# Mutating an antibody Fv against a Helicobacter BspA family protein

The target is a BspA family leucine-rich repeat surface protein from Helicobacter.

Target sequence: MKHKPTNVFELKELVRNEKINLGDIDTSNVGSFGLLFQNSTRKDFSGIETWDTSNVTYMVGTFSGAKHFNQDISS

Starting Fv, numbered sequentially along each chain: VH: QITLKESGPTLVKPTQTLTLTCTFSGFSFSKGPGSISWIRQPPGKALEWLASIHSNDKKYNNPSLKSRLTVTKDTSKNQVVLTMTNMDPVDTATYYCARRPHSILASKYFDVWGQGTLVTVSS VL: DIQMTQSPSSLSTSVGDRVTITCRASQGIYDNLAWYQQKPGKAPKLLIYAATSLESGVASRFSGSGSGTDFTFTISSLQPEDVATYFCQQRQGNLFTFGQGTKLEIK

Predicted structure:
């Protein structure tokens, strides 16, 4: 994991950078995903299945103004 | 398909220690974040969350019962074990294990439950 | 210590009727609420998560609404197979509290 954001603002900046693989982000210290992928143009969501969201208590509007987030997760 | 199954004794005497095992298939703690929780339901009463164990070994116990509960996991066997000490007739209930995924792509609520096992605590 | 007050405690109505069940939290919980169906002798089944989101494979006649403290569960047209107990569940991070349930019967 190369990135360890501590809030949704830092996380938003990381996910807006389409060159950053989502699997390189440690989300375990983030408590909110509000509007996280709002209006996102990101095409590659691989690695998002590794995100630990156990501490996330707020996710309203995560995909507002964007296509429905659709990632195939194999267990 | 994800499945969970509870196993252990169905009859326990007061003061004894209850040990229940949840065996699961269709997912593994080695492949992503998730947790297994223990939840009980006394006959005709509400569900009560007991304890959870995360794939990273972090544990969470219901504060009202915390000294009585131990939860452990065996990742290689796909098992979670609940130990509950000093059983009393008021602990008679159906005991469930349930999965809570932690992935952004999942509900993050108890999405898969075992069938449950009735444990009777009687003199 | 968030208390969940669910109403009504029981409900008897006819096939095709609209069913409404409410939960109230003692303090704001955003959308951290789920609804479950439990048939006699069976494990609970998740129907609605995050207050309004339909779980995969759940019939579209089920819906949820609300945020903050007041939440509503609706069956738009009751079917015979919907006879069950329904209950809400709040999440406070990794701690959980369930409502006491609503027993739904058909007249």
């Amino acid at each position: 994991m190369k990135h360890k954001p501590t809030n949704v603002f830092e996380l938003k900046e990381l996910v807006r950078n389409e060159k950053i693989n989502l699997g390189d982000i440690d989300t375990s210290n983030v408590g909110s995903f509000g509007l996280l992928f709002q209006n996102s143009t990101r095409k590659d969501f691989s690695g998002i299945e590794t995100w630990d969201t156990s501490n996330v208590t707020y996710m309203v509007g995560t995909f507002s103004g964007a296509k429905h987030f659709n990632q195939d997760i194999s267990s | 398909q994800i499945t969970l199954k509870e196993s252990g004794p169905t009859l326990v005497k007061p003061t004894q220690t209850l040990t229940l095992t949840c065996t699961f298939s269709g997912f593994s703690f080695s492949k992503g974040p998730g947790s297994i929780s223990w939840i009980r339901q006394p006959p005709g009463k509400a569900l009560e969350w007991l304890a959870s164990i995360h794939s990273n070994d972090k544990k969470y116990n219901n504060p009202s019962l915390k000294s009585r509960l131990t939860v452990t996991k065996d990742t290689s066997k796909n098992q979670v074990v609940l130990t509950m000490t000093n059983m009393d007739p008021v602990d008679t209930a159906t005991y469930y294990c349930a999965r809570r995924p932690h992935s952004i792509l999942a509900s993050k609520y108890f999405d898969v439950w075992g069938q449950g096992t009735l444990v009777t605590v009687s003199s | 210590d968030i208390q969940m007050t669910q109403s009504p405690s029981s409900l008897s109505t006819s096939v095709g009727d609209r069913v409404t069940i409410t939960c109230r939290a003692s303090q704001g919980i955003y959308d951290n609420l789920a609804w479950y169906q439990q048939k006699p002798g069976k494990a609970p089944k998740l129907l609605i998560y995050a207050a309004t989101s339909l779980e995969s494979g759940v019939a579209s006649r089920f819906s949820g609404s609300g945020s903050g403290t007041d939440f509503t569960f609706t069956i738009s047209s009751l079917q015979p197979e919907d006879v069950a107990t329904y209950f809400c569940q709040q999440r406070q991070g990794n701690l959980f509290t369930f409502g006491q349930g609503t027993k739904l019967e058909i007249k």

All structures, and all verdicts on whether a mutation strengthens, weakens or maintains binding, are computed rather than measured.

## Round 1: VH Lys31Gln, Pro33Ile, His54Asn and His102Trp

What happens when all three VH binding loops change at once? Predicted affinity is lower than for the starting design, which remains the incumbent. Neither Fv is placed reliably on the target, so contacts cannot explain the difference.

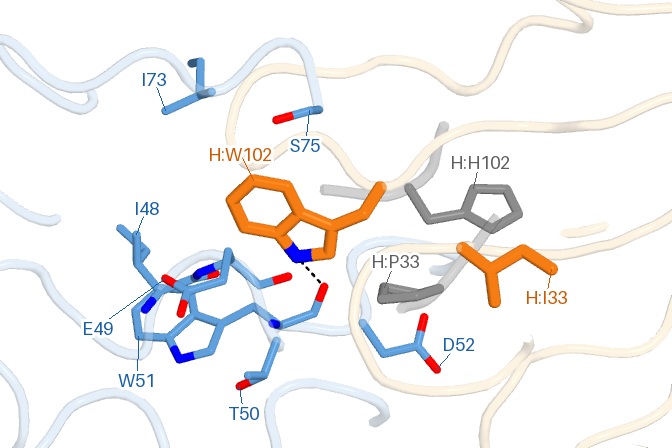
VH His102Trp and Pro33Ile near target Trp51, Asp52 and Ile73, with old side chains gray, new ones orange and target residues blue. Throughout, dashed lines are the polar contacts of just the one model drawn; the text counts only contacts that most of the models share.

## Round 2: VH Pro33His, His102Ile and Leu105Met, with VL Tyr30Lys

How do three VH mutations fare alongside a new positive charge in CDR-L1? Together they give lower predicted affinity and are dropped. The binding geometry is still uncertain, and their separate effects cannot be told apart.

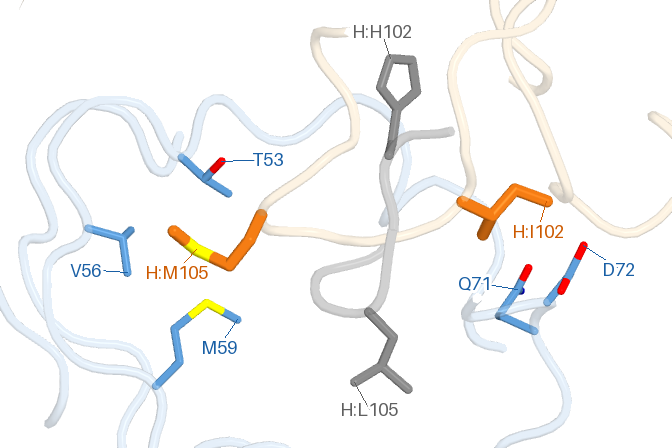
VH His102Ile and Leu105Met near target Thr53, Val56 and Met59, with the old binder overlaid on the new pose.

## Round 3: VH Pro33Leu, Ser103Val and Leu105Thr, with VL Gly93Tyr

What if a hydroxyl shifts along CDR-H3 while CDR-H1 gains a leucine and CDR-L3 a tyrosine? The incumbent stays, as predicted affinity is lower. There is no dependable model of the complex to show why.

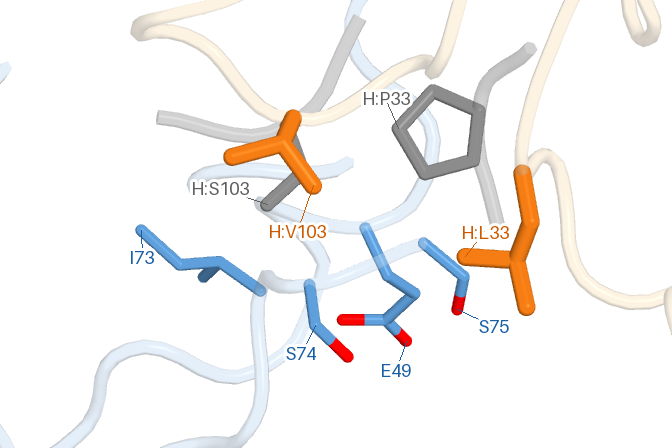
VH Pro33Leu and Ser103Val near target Glu49, Ile73 and Ser75, with the old binder overlaid on the new pose.

## Round 4: VH Phe27Tyr, Lys31Arg and His54Phe, with VL Asp31Ser

What comes of mutations that leave CDR-H3 alone? Predicted affinity is lower with this set too, and it is discarded. The CDR-H1 swaps are conservative and the others reduce polarity, but without a settled pose none can be singled out.

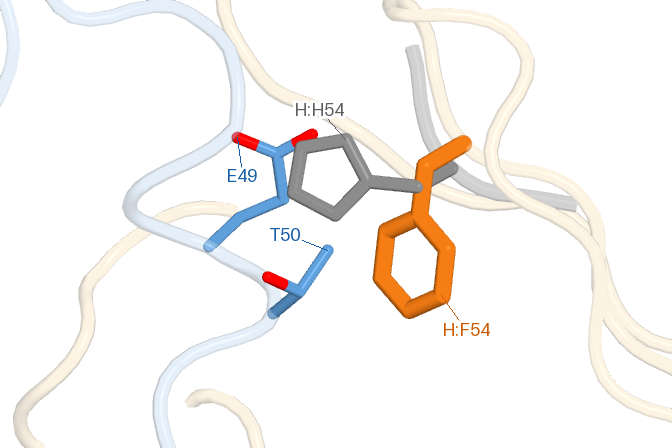
VH His54Phe near target Glu49 and Thr50, with the old binder overlaid on the new pose.

## Round 5: VH Gly34Ala, Ser103Pro, Ser107Pro and Tyr109Asp

How does the Fv respond to losing a glycine and gaining two prolines and an aspartate? Its predicted affinity is lower, so the incumbent holds. Such mutations generally restrict the backbone and add negative charge, though the docking is too uncertain to say whether either matters.

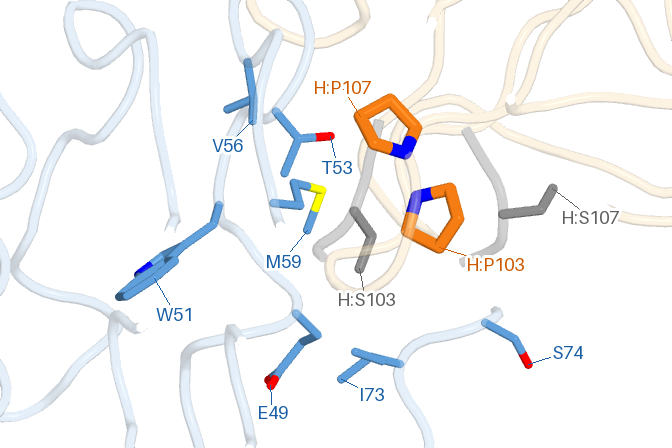
VH Ser103Pro and Ser107Pro near target Trp51, Thr53 and Met59.

## Round 6: VH His54Asn

What does His54Asn do by itself? It lowers predicted affinity and is not kept. A smaller amide replaces the imidazole ring in CDR-H2, but neither version has trustworthy contacts to compare.

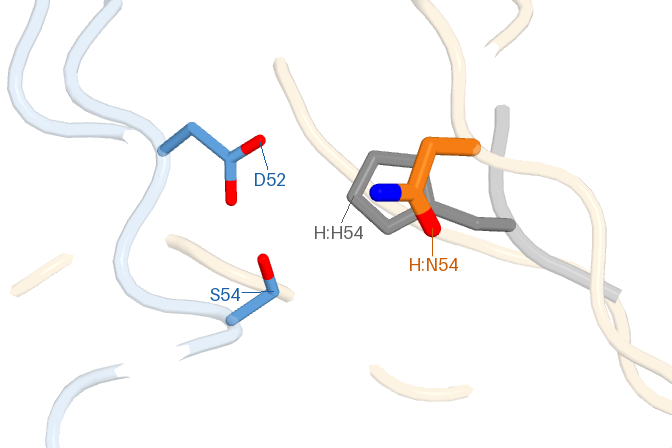
VH His54Asn near target Asp52 and Ser54.

## Round 7: VH Gly26Tyr

Does a tyrosine in place of this CDR-H1 glycine matter? Predicted affinity is about the same, and the starting design remains the incumbent. The new ring finds no consistent partner on the target, which may be why its bulk counts for little.

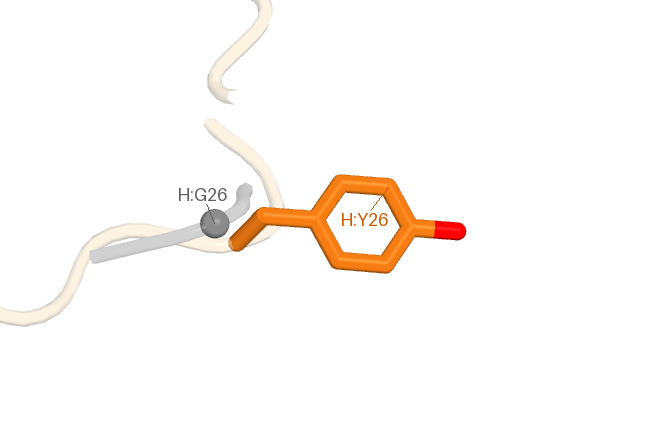
VH Gly26Tyr, with the old binder overlaid on the new pose and no target residue close enough to draw.

## Round 8: VH His102Ile

What does His102Ile do as a lone CDR-H3 mutation? Predicted affinity is far higher, and this design becomes the incumbent.

Whereas the histidine version has no reliable placement, VH Ile102 rests against target Asp52 and Ser54. It also hydrogen-bonds through its backbone to target Thr53, including a main-chain pairing. Isoleucine is branched near the backbone and favors extended conformations, so it plausibly shapes the loop for that pairing while fitting its neighbors better than a ring. The same mutation belongs to the losing set of round 2, showing that companions can mask a useful change.

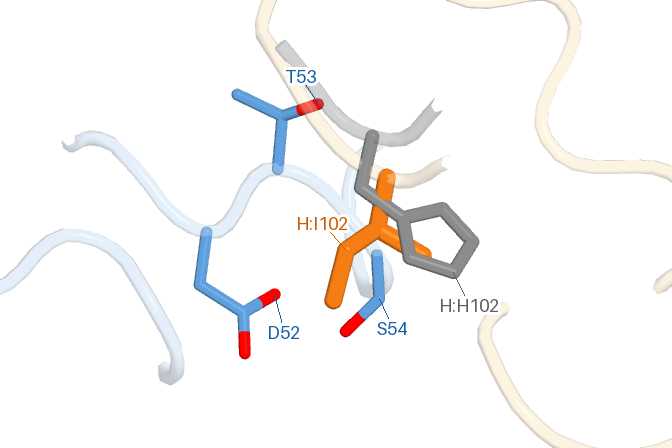
VH His102Ile near target Asp52, Thr53 and Ser54.

## Round 9: VH Pro33Ile, His54Gln and Arg100His, with VL Asn32Ser

What follows when four residues around this interface change together? Predicted affinity is far lower, and the set is rejected.

In the incumbent, VH Pro33 lies against target Thr50, Trp51 and Asp52, VH His54 hydrogen-bonds to target Asp52, and VH Arg100 grazes target Ser54. VL Asn32 touches target Thr57 and bonds to its backbone. The mutant no longer docks convincingly. Disturbing several supports at once is a likely cause, but their shares are unknown.

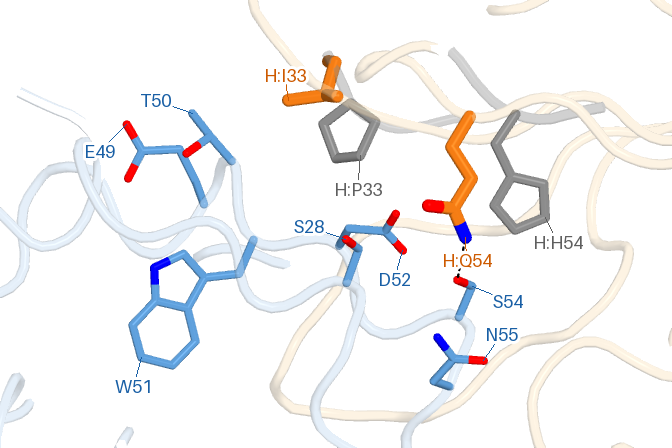
VH Pro33Ile and His54Gln near target Thr50, Trp51, Asp52 and Ser54.

## Round 10: VH His54Asn, Pro101Gln, Ser103Thr and Ser107Pro

How does His54Asn fare in the company of three CDR-H3 mutations? The combination has higher predicted affinity, and all four join VH Ile102 in the new incumbent.

The hydrogen bond from VH position 54 moves from target Asp52 to target Ser54. VH Thr103 keeps the backbone bond that serine makes to target Thr53, while VH positions 101 and 107 have no persistent contact before or after. Elsewhere, VH Lys58 settles against target Ser28, and VH Pro33 leaves target Asp52.

Relocating a proline may help shape CDR-H3, but no mutation can claim the gain alone. Since His54Asn is unfavorable in round 6, either its effect depends on context or the others outweigh it.

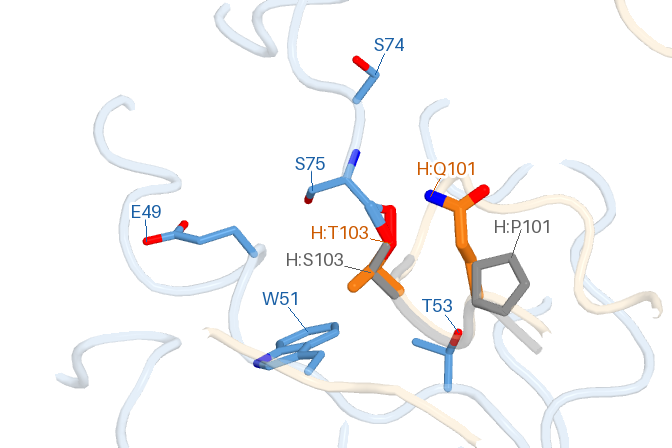
VH Ser103Thr and Pro101Gln near target Glu49, Trp51 and Thr53.

## Round 11: VH Lys108Thr

What is the effect of a short, neutral side chain at this CDR-H3 position? Predicted affinity comes out far lower, so lysine stays.

VH Lys108 lies against target Thr53 and hydrogen-bonds to it, whereas threonine makes no lasting contact, probably for lack of reach. VH Lys58 also loses its packing against target Ssite Ser28, although VH Pro33 regains target Asp52.

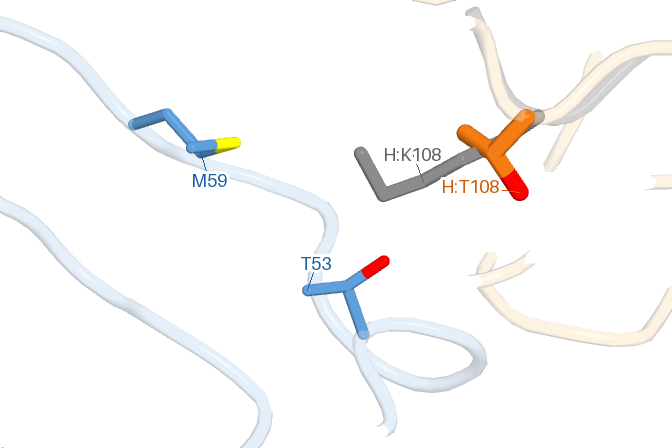
VH Lys108Thr near target Thr53 and Met59.

## Round 12: VH Pro33Val

How does valine compare with proline in CDR-H1? Predicted affinity is essentially unchanged, and the incumbent keeps proline.

Both residues touch target Thr50, but valine trades target Trp51 for Asp52, to which VH Asn54 also gains a hydrogen bond. These similarly sized nonpolar side chains seem to offer comparable fits.

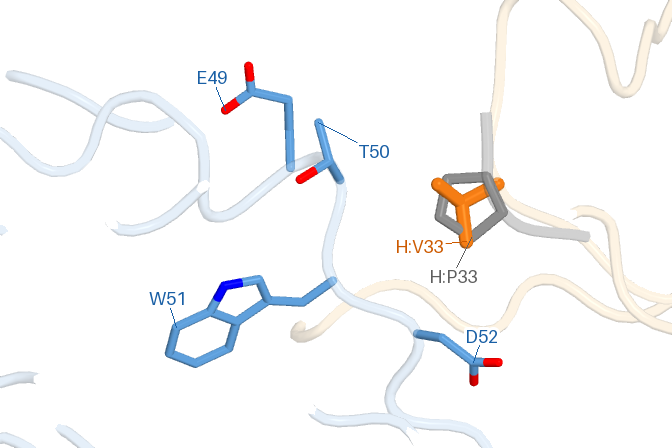
VH Pro33Val near target Thr50, Trp51 and Asp52.

## Round 13: VL Asn32His

What happens when an imidazole replaces this CDR-L1 amide? The result is far lower predicted affinity, and asparagine is retained.

Histidine preserves both the packing against target Thr57 and the bond to its backbone. The losses lie nearby: VL Tyr30 parts from target Tyr58, and VL Arg91 loses its bond to the backbone of target Ser54. The larger ring may displace these neighbors, at a cost that a new bond from VH Asn56 to target Ser28 apparently cannot repay.

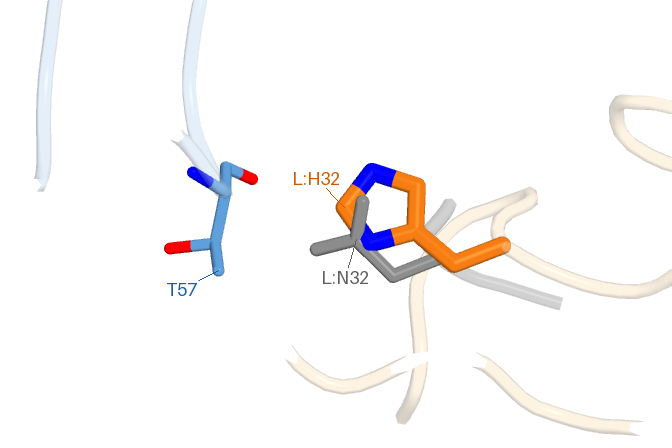
VL Asn32His near target Thr57.

## Round 14: VH Ala106Phe

What does an aromatic ring do at this point in CDR-H3? Predicted affinity is lower, so alanine remains.

Neither side chain engages the target consistently. VH Ile104 gains contact with target Met59, but packing is lost between VH Ile102 and target Asp52 and between VH Lys58 and target Ser28. The added bulk may shift the Fv without contributing a contact of its own.

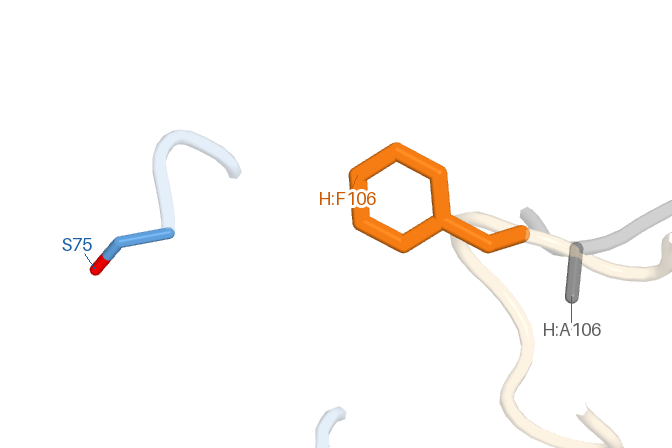
VH Ala106Phe near target Ser75.

## Round 15: VL Asn94Phe

What if a polar CDR-L3 residue turns hydrophobic? Predicted affinity holds roughly level, and the incumbent stands.

VL Asn94 touches target Ser54 and hydrogen-bonds to it and to target Asn55. Phenylalanine gives up these contacts, and VL Arg91 releases the backbone of target Ser54. However, VH Arg100 now bonds to that backbone and VH Asn54 to target Asp52, which may compensate.

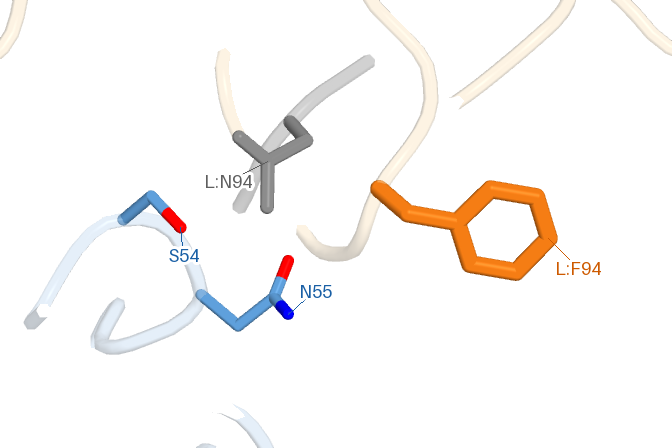
VL Asn94Phe near target Ser54 and Asn55.

## The design with VH His54Asn, Pro101Gln, His102Ile, Ser103Thr and Ser107Pro

The best design overall carries the mutations of rounds 8 and 10. Its interface is confidently modelled, and its predicted affinity is far higher than at the start.

Final Fv: VH: QITLKESGPTLVKPTQTLTLTCTFSGFSFSKGPGSISWIRQPPGKALEWLASINSNDKKYNNPSLKSRLTVTKDTSKNQVVLTMTNMDPVDTATYYCARRQITILAPKYFDVWGQGTLVTVSS VL: DIQMTQSPSSLSTSVGDRVTITCRASQGIYDNLAWYQQKPGKAPKLLIYAATSLESGVASRFSGSGSGTDFTFTISSLQPEDVATYFCQQRQGNLFTFGQGTKLEIK

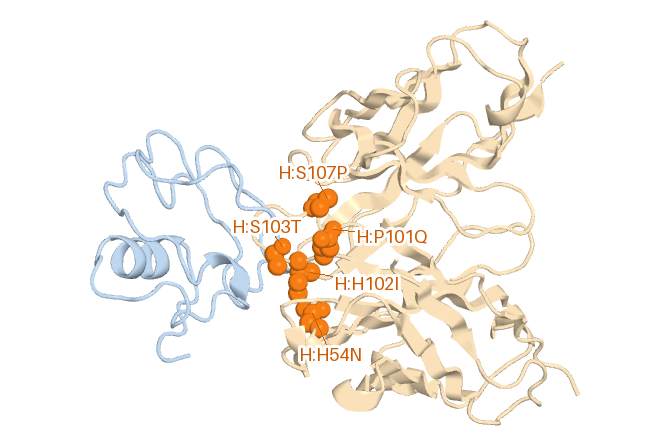
The whole final complex, with the target pale blue, the binder pale orange and side chains that differ from the start as orange spheres.

## What this target wants from a binder

The predictions favor a binder that grips the target loop from Asp52 to Tyr58, partly through its backbone. The clearest preferences are isoleucine at VH 102 and a long hydrogen-bond donor, lysine, at VH 108, both engaging target Thr53.

Nonpolar side chains cover the adjoining surface. In the model, VH Ile104 nestles among target Phe33, Ile48, Trp51 and Phe63, and VH Leu105 meets target Ile73, though neither position is tested alone. At VH 33, compact proline and valine serve about equally.

Polar residues supply much of the remainder: VH Asn54, Asn56 and Lys58 bond to target Ser54, Asp52 and the Ser28–Asn29 pair respectively, while VL Asn32 and Arg91 bond to the target backbone. VL Tyr30 adds aromatic packing against target Tyr58, and the bonds of VL Asn94 appear replaceable.

The predictions argue against shortening VH Lys108 to threonine, enlarging VL Asn32 to histidine or placing phenylalanine at VH 106. They favor side chains that reach their partners while leaving neighboring contacts intact.